The target is a carboxymuconolactone decarboxylase family protein from Actinomycetes.

Target sequence: MLSTGPDAAPSPLPAHVAAQADELDPHFGEYLRLQSRMRSVSGPGTLTVRERAFATMSVDVHYQTLEESFEVHVRRALGAGATEQDVRAVLRFNAQFGTTRAWRAWKALNALLVTA

Starting minibinder sequence: SDKVEILSVYEGPDVTAAKFEYKGKRYILYIYYEDGKETAVLFEVDEDKKSVTIVDKEDAKEVIKKAKEALEKRFQ

Structure prediction before any mutation:
Amino acid sequence: MLSTGPDAAPSPLPAHVAAQADELDPHFGEYLRLQSRMRSVSGPGTLTVRERAFATMSVDVHYQTLEESFEVHVRRALGAGATEQDVRAVLRFNAQFGTTRAWRAWKALNALLVTA
Amino acid sequence: SDKVEILSVYEGPDVTAAKFEYKGKRYILYIYYEDGKETAVLFEVDEDKKSVTIVDKEDAKEVIKKAKEALEKRFQ
């Protein structure tokens, strides 16, 4: 039981996600909980939300996970104060590691930033 | 109408994203889960300007509240 009442400590995962993960594989659920805790660390020697979002966007570029994963990471960056110019700069920086992958990510980003 | 019309929902292990309409406007809400903390970020879609822009946190409060209520009913 990660939460047992109105005064209980916050759990690392929403209840419905925890239930799904534990049904699928409790060991994978432990990883999701650790991942969630690692994203909340702050202070000297840690990454800000914006920095983490840029890092995960970069991973999405190189694994070509350019659908929901990329979308949620780009939107996290924008929600943390990044501008459209900043997120485009991240993709531009990643072109040094593979221009075709970065080009495809640039097209995906355009679709996220405009509705046309 | 004062009701939220949910158009689609994406659920990942650490984020829920919902597209919806409310009071004649189209929105996308992202709820990020980070060790028990929820961070909600709201975007407004303007089809005429072909833009998707963040809604300032103070202006977003009512819309986020209504959208979360609709999402909770959907998960029941």

All structures and outcomes here come from prediction rather than measurement.

## Trial 1: Position 39

Changing threonine 39 to valine pushes predicted binding sharply downward. Binder Thr39 rests against target Arg76, whereas the variant has no reliable placement on the target. Valine is nearly the same size, which suggests that threonine's hydroxyl matters here.

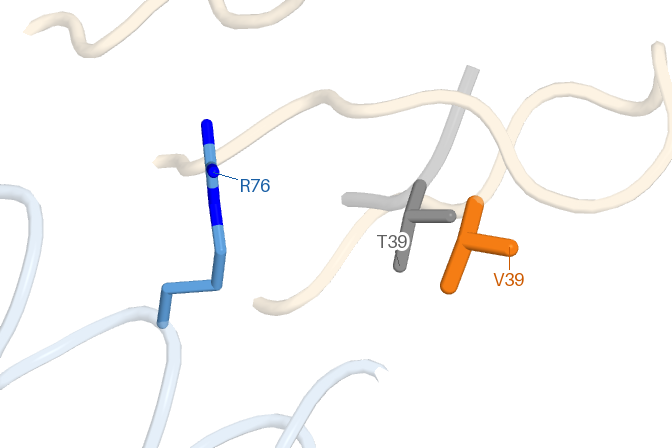
Threonine 39 (gray) to valine (orange), with target Arg76 in blue. In every panel, a dashed line is a polar contact in that particular model; only those that persist from model to model count as bonds in the text.

## Trial 2: Position 15

According to the prediction, the valine 15 to phenylalanine variant binds far worse than the baseline. Binder Val15 makes a hydrophobic contact with target Val72. The variant cannot be placed with confidence, perhaps because the ring is too bulky.

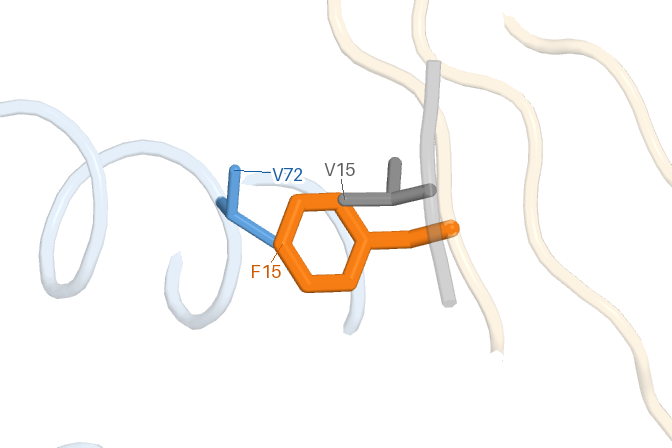
Valine 15 to phenylalanine, with target Val72.

## Trial 3: Position 32

If tyrosine 32 is changed to histidine, the binder is expected to bind far worse. Binder Tyr32 lies against target Val72 and Arg76 and hydrogen-bonds to their backbone. Histidine is shorter and may not reach, which could explain why no convincing complex emerges.

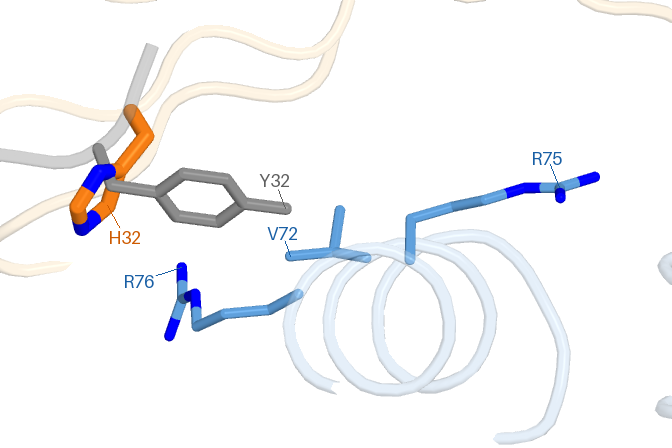
Tyrosine 32 to histidine, with target Val72, Arg75 and Arg76.

## Trial 4: Position 52

When valine 52 to isoleucine is introduced, modelled binding weakens. Binder Val52 only grazes target Arg75, Leu112, Leu113 and Thr115, and the variant's placement is uncertain. Such faint contacts do not explain the loss.

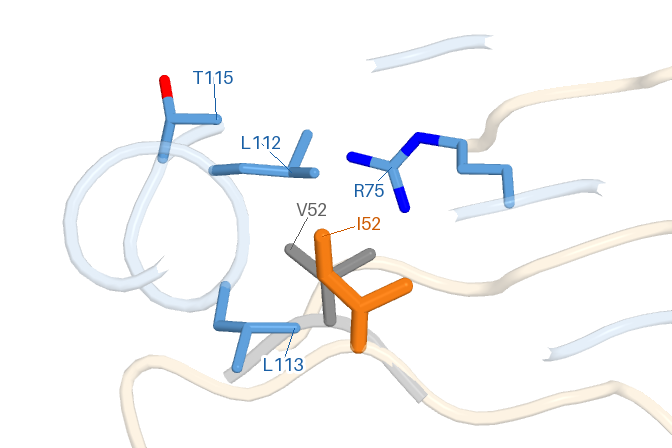
Valine 52 to isoleucine, with target Arg75, Leu112, Leu113 and Thr115.

## Trial 5: Position 43

With phenylalanine 43 changed to leucine, computed affinity falls steeply. Binder Phe43 sits against target Arg75 and Leu78, while the variant has no dependable binding mode. Leucine is also hydrophobic, so the ring's size and flat face probably matter.

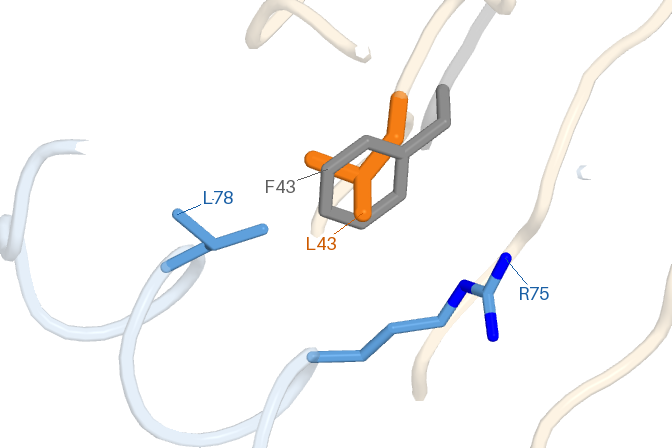
Phenylalanine 43 to leucine, with target Arg75 and Leu78.

## Trial 6: Position 51

Relative to the baseline, the serine 51 to arginine variant is predicted to bind far better. Binder Ser51 merely brushes target Leu113 and Thr115. Arginine forms a salt bridge with target Glu84 and packs against Val114, so both its charge and its length probably help. This edit joins the baseline.

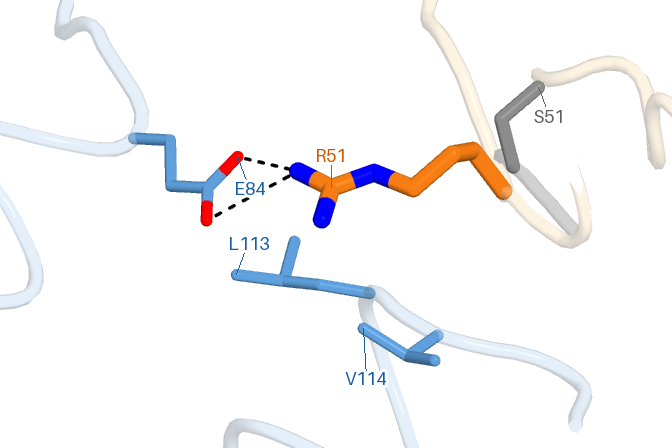
Serine 51 to arginine, with target Glu84, Leu113 and Val114.

## Trial 7: Positions 11 and 43

Together, glutamate 11 to isoleucine and phenylalanine 43 to proline push predicted binding far down. Binder Glu11 only skims target His16 and Gln20, while binder Phe43 covers target Arg75 and Leu78. The variant has no trustworthy placement. Proline removes the ring and tends to disrupt strands, a plausible cause, but neither edit is tested alone.

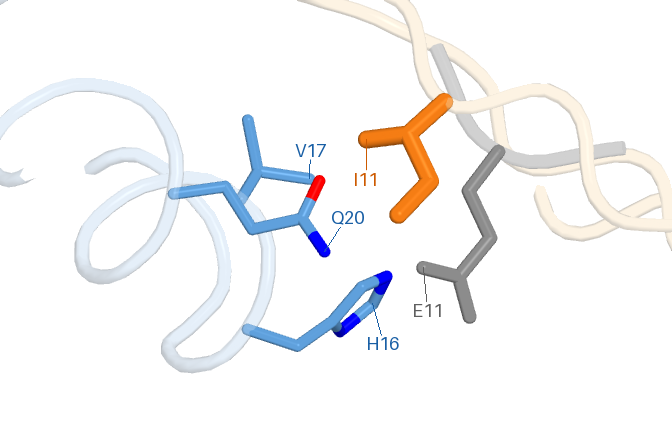
Glutamate 11 to isoleucine, with target His16, Val17 and Gln20.

## Trial 8: Positions 51 and 54

According to the prediction, combining arginine 51 to glutamate with isoleucine 54 to phenylalanine gives far worse binding. Binder Glu51 has no stable target contact, and its charge may repel target Glu84. Binder Phe54 presses on target Gly79, which isoleucine only grazes. Elsewhere, a backbone hydrogen bond between binder Val52 and target Leu113 disappears, and one between binder Asp35 and target Ser36 appears. The lost salt bridge is a likely contributor, though the edits cannot be separated.

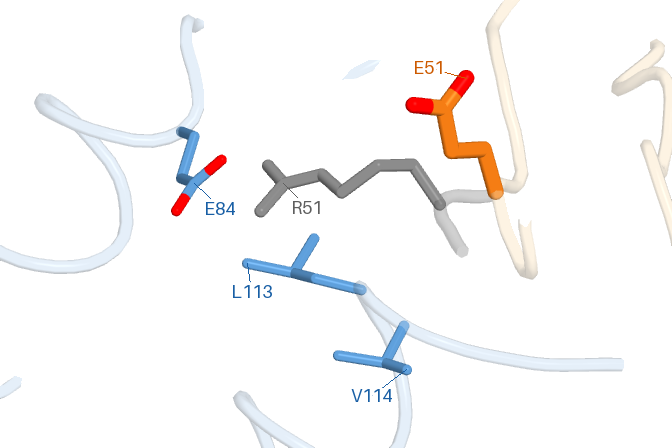
Arginine 51 to glutamate, with target Glu84, Leu113 and Val114.

## Trial 9: Position 28

If isoleucine 28 is changed to leucine, the binder is expected to bind better. Both side chains make only glancing contact with target Arg75 from the binder's third strand, so the contacts leave the gain unexplained. The edit is carried forward.

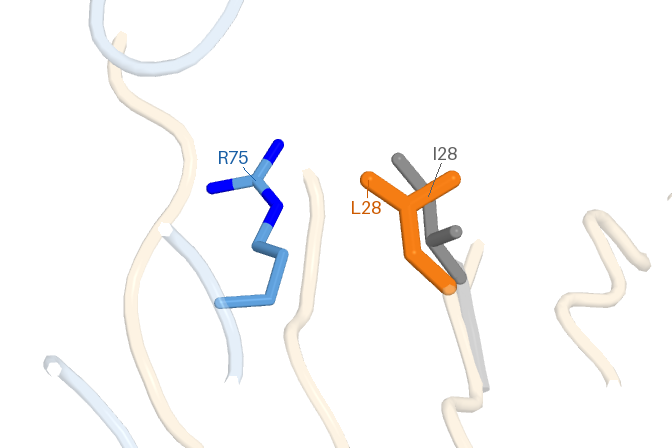
Isoleucine 28 to leucine, with target Arg75.

## Trial 10: Positions 11 and 34

When glutamate 11 to phenylalanine and glutamate 34 to serine are introduced, modelled binding weakens greatly. Binder residue 11 trades a hydrogen bond with target His16 for packing. Binder residue 34 trades salt bridges with target Arg52 and Arg76 for hydrogen bonds to the backbone of target Ser36 and Ser40. Binder Asp35 gains a hydrogen bond to target Ser40, but binder Thr39 leaves target Arg76. Removing negative charge near these arginines may hurt, although either edit could be responsible.

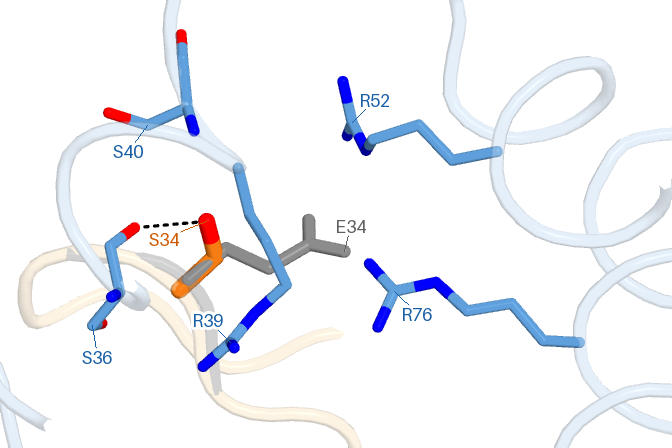
Glutamate 34 to serine, with target Ser36, Ser40, Arg52 and Arg76.

## Trial 11: Positions 30 and 75

With tyrosine 30 to tryptophan and phenylalanine 75 to glutamate introduced, computed affinity falls sharply. Binder Tyr30 hydrogen-bonds to target Glu71 and Arg75 and packs against both and Val72. Phe75, on the binder's helix, leans on target His16. The variant yields no credible complex, and this trial cannot divide the loss between the edits.

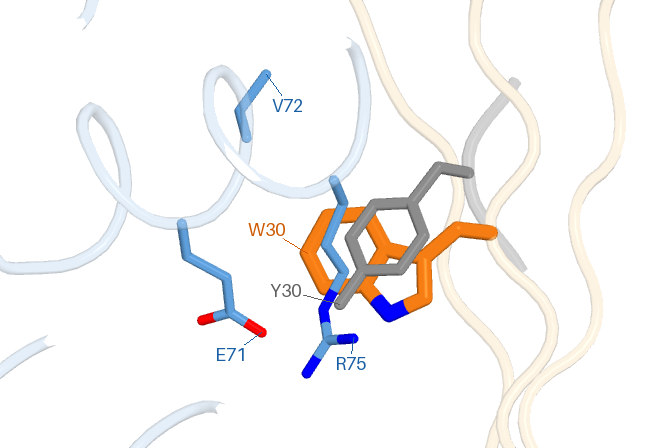
Tyrosine 30 to tryptophan, with target Glu71, Val72 and Arg75.

## Trial 12: Positions 34 and 35

Relative to the baseline, the variant with glutamate 34 to aspartate and aspartate 35 to leucine is predicted to bind worse. Binder Asp34 keeps the salt bridges to target Arg52 and Arg76 and adds one to Arg39. Binder Leu35 stays against target Arg37, reaches Pro12 and shifts a backbone hydrogen bond from target Ser36 to Ser40. Binder Thr39 again loses target Arg76, which may offset these gains, but the contacts give no clear explanation.

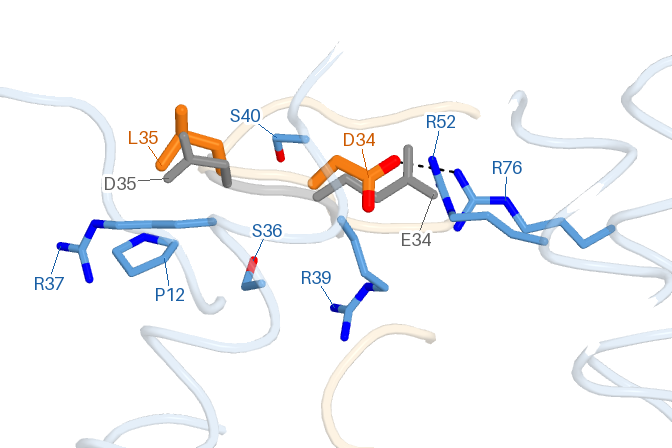
Glutamate 34 to aspartate and aspartate 35 to leucine, with target Pro12, Arg37, Arg39, Arg52 and Arg76.

## Trial 13: Positions 10 and 32

Tyrosine 10 to tryptophan and tyrosine 32 to isoleucine together drive predicted binding steeply downward. Binder Trp10 preserves the packing against target Glu68 and Val72. Binder Ile32 still touches target Arg76 but loses Val72 and the hydrogen bonds to the target's backbone. Binder Tyr30 and Thr39 also separate from target Val72 and Arg76, respectively. These losses point toward binder position 32 without isolating it.

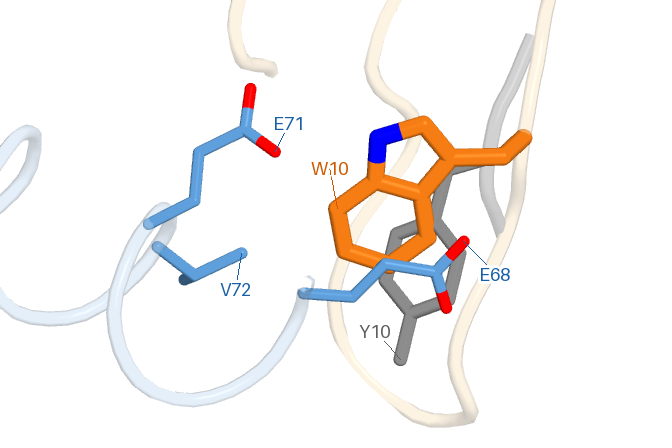
Tyrosine 10 to tryptophan, with target Glu68, Glu71 and Val72.

## Trial 14: Position 30

According to the prediction, tyrosine 30 to tryptophan alone makes binding far worse. The variant has no reliable placement, so this edit suffices for a large loss like that in trial 11. Tryptophan is bulkier and lacks a hydroxyl, and probably cannot reproduce tyrosine's hydrogen bonds to target Glu71 and Arg75.

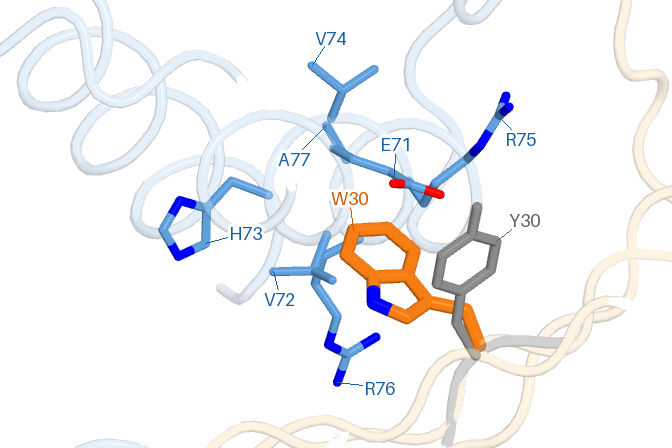
Tyrosine 30 to tryptophan, overlaid on the baseline's pose, with target Glu71 through Ala77.

## Trial 15: Position 32

If tyrosine 32 is changed to aspartate, the binder is expected to bind far worse. Binder Asp32 forms a salt bridge with target Arg76 but gives up the Val72 packing and the hydrogen bonds to the target's backbone. Target Arg76 also gains a salt bridge to binder Asp14 while losing binder Glu34 and Thr39. New charge pairs apparently cannot replace tyrosine's ring and hydroxyl.

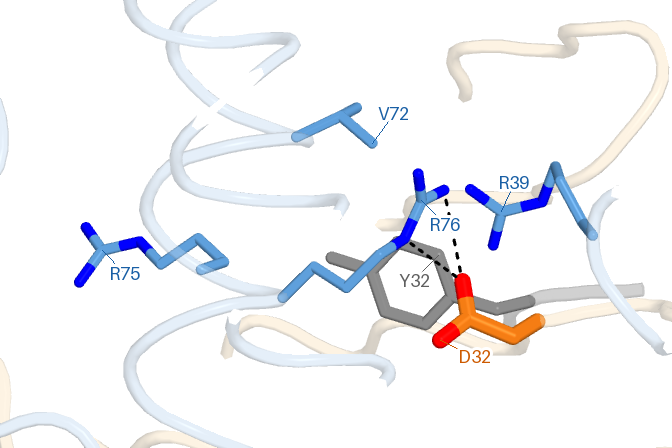
Tyrosine 32 to aspartate, with target Arg39, Val72, Arg75 and Arg76.

## Trial 16: Positions 12 and 35

When glycine 12 to leucine and aspartate 35 to glycine are introduced, modelled binding improves. Binder Gly12 scarcely reaches target Val17, whereas leucine settles against target Val72. Binder Gly35 gives up packing against target Arg37 but adds a backbone-to-backbone hydrogen bond with target Ser36. Binder Tyr10 gains packing and a hydrogen bond with target Glu71, and the backbone of binder Tyr33 hydrogen-bonds to target Ser36. Greater hydrophobic burial and a more flexible loop may both help. The edits enter the baseline together, their separate contributions unknown.

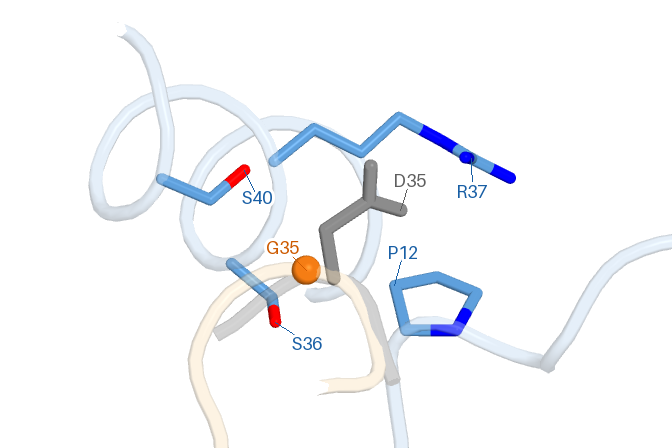
Aspartate 35 to glycine, with target Pro12, Ser36, Arg37 and Ser40.

## Trial 17: Positions 13 and 75

With proline 13 to alanine and phenylalanine 75 to tyrosine introduced, computed affinity holds roughly steady. Binder Ala13 still meets target Leu32, and binder Tyr75 still meets target His16, which fits the small effect. The baseline is unchanged.

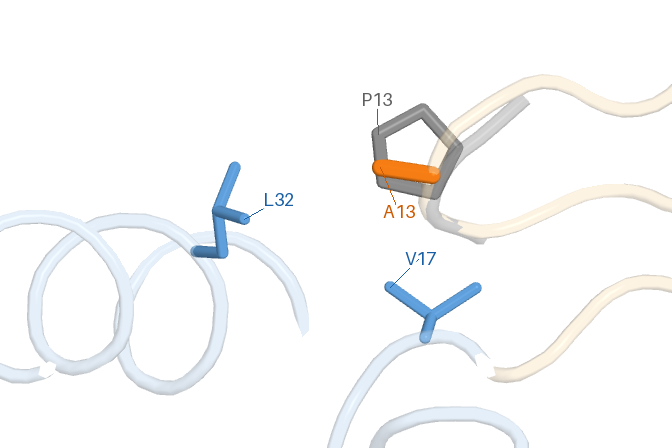
Proline 13 to alanine, with target Val17 and Leu32.

## What the predictions favor

The best design comes from trial 16 and is predicted to bind far better than the start, with a confidently modelled interface. It carries glycine 12 to leucine, isoleucine 28 to leucine, aspartate 35 to glycine and serine 51 to arginine.

Final sequence: SDKVEILSVYELPDVTAAKFEYKGKRYLLYIYYEGGKETAVLFEVDEDKKRVTIVDKEDAKEVIKKAKEALEKRFQ

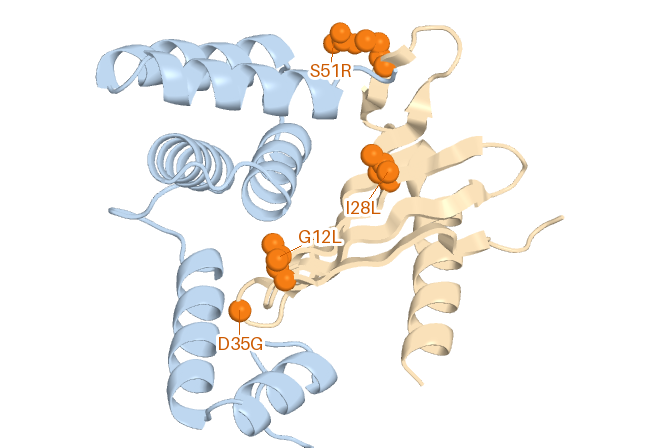
The final complex, with the target pale blue, the binder pale orange and side chains that differ from the start as orange spheres.

The predictions favor a binder sheet fitted closely to the target helix bearing Glu71, Val72, Arg75 and Arg76. On the binder, that means hydrogen-bonding tyrosines at 30 and 32, phenylalanine's ring at 43, compact valine at 15 and threonine at 39.

Around this core, they favor a long, positive side chain at binder position 51 to reach target Glu84, and the best design keeps Glu34 paired with target Arg76. Hydrophobic leucine at binder position 12 and flexible glycine at 35 are favored as a pair. Binder Leu28 and Val52 are each preferred to isoleucine, for unclear reasons.

The predictions argue against larger side chains at binder positions 15 and 30, replacing the tyrosine at 32, removing the ring at 43 or the hydroxyl at 39, and probably against negative charge at 51.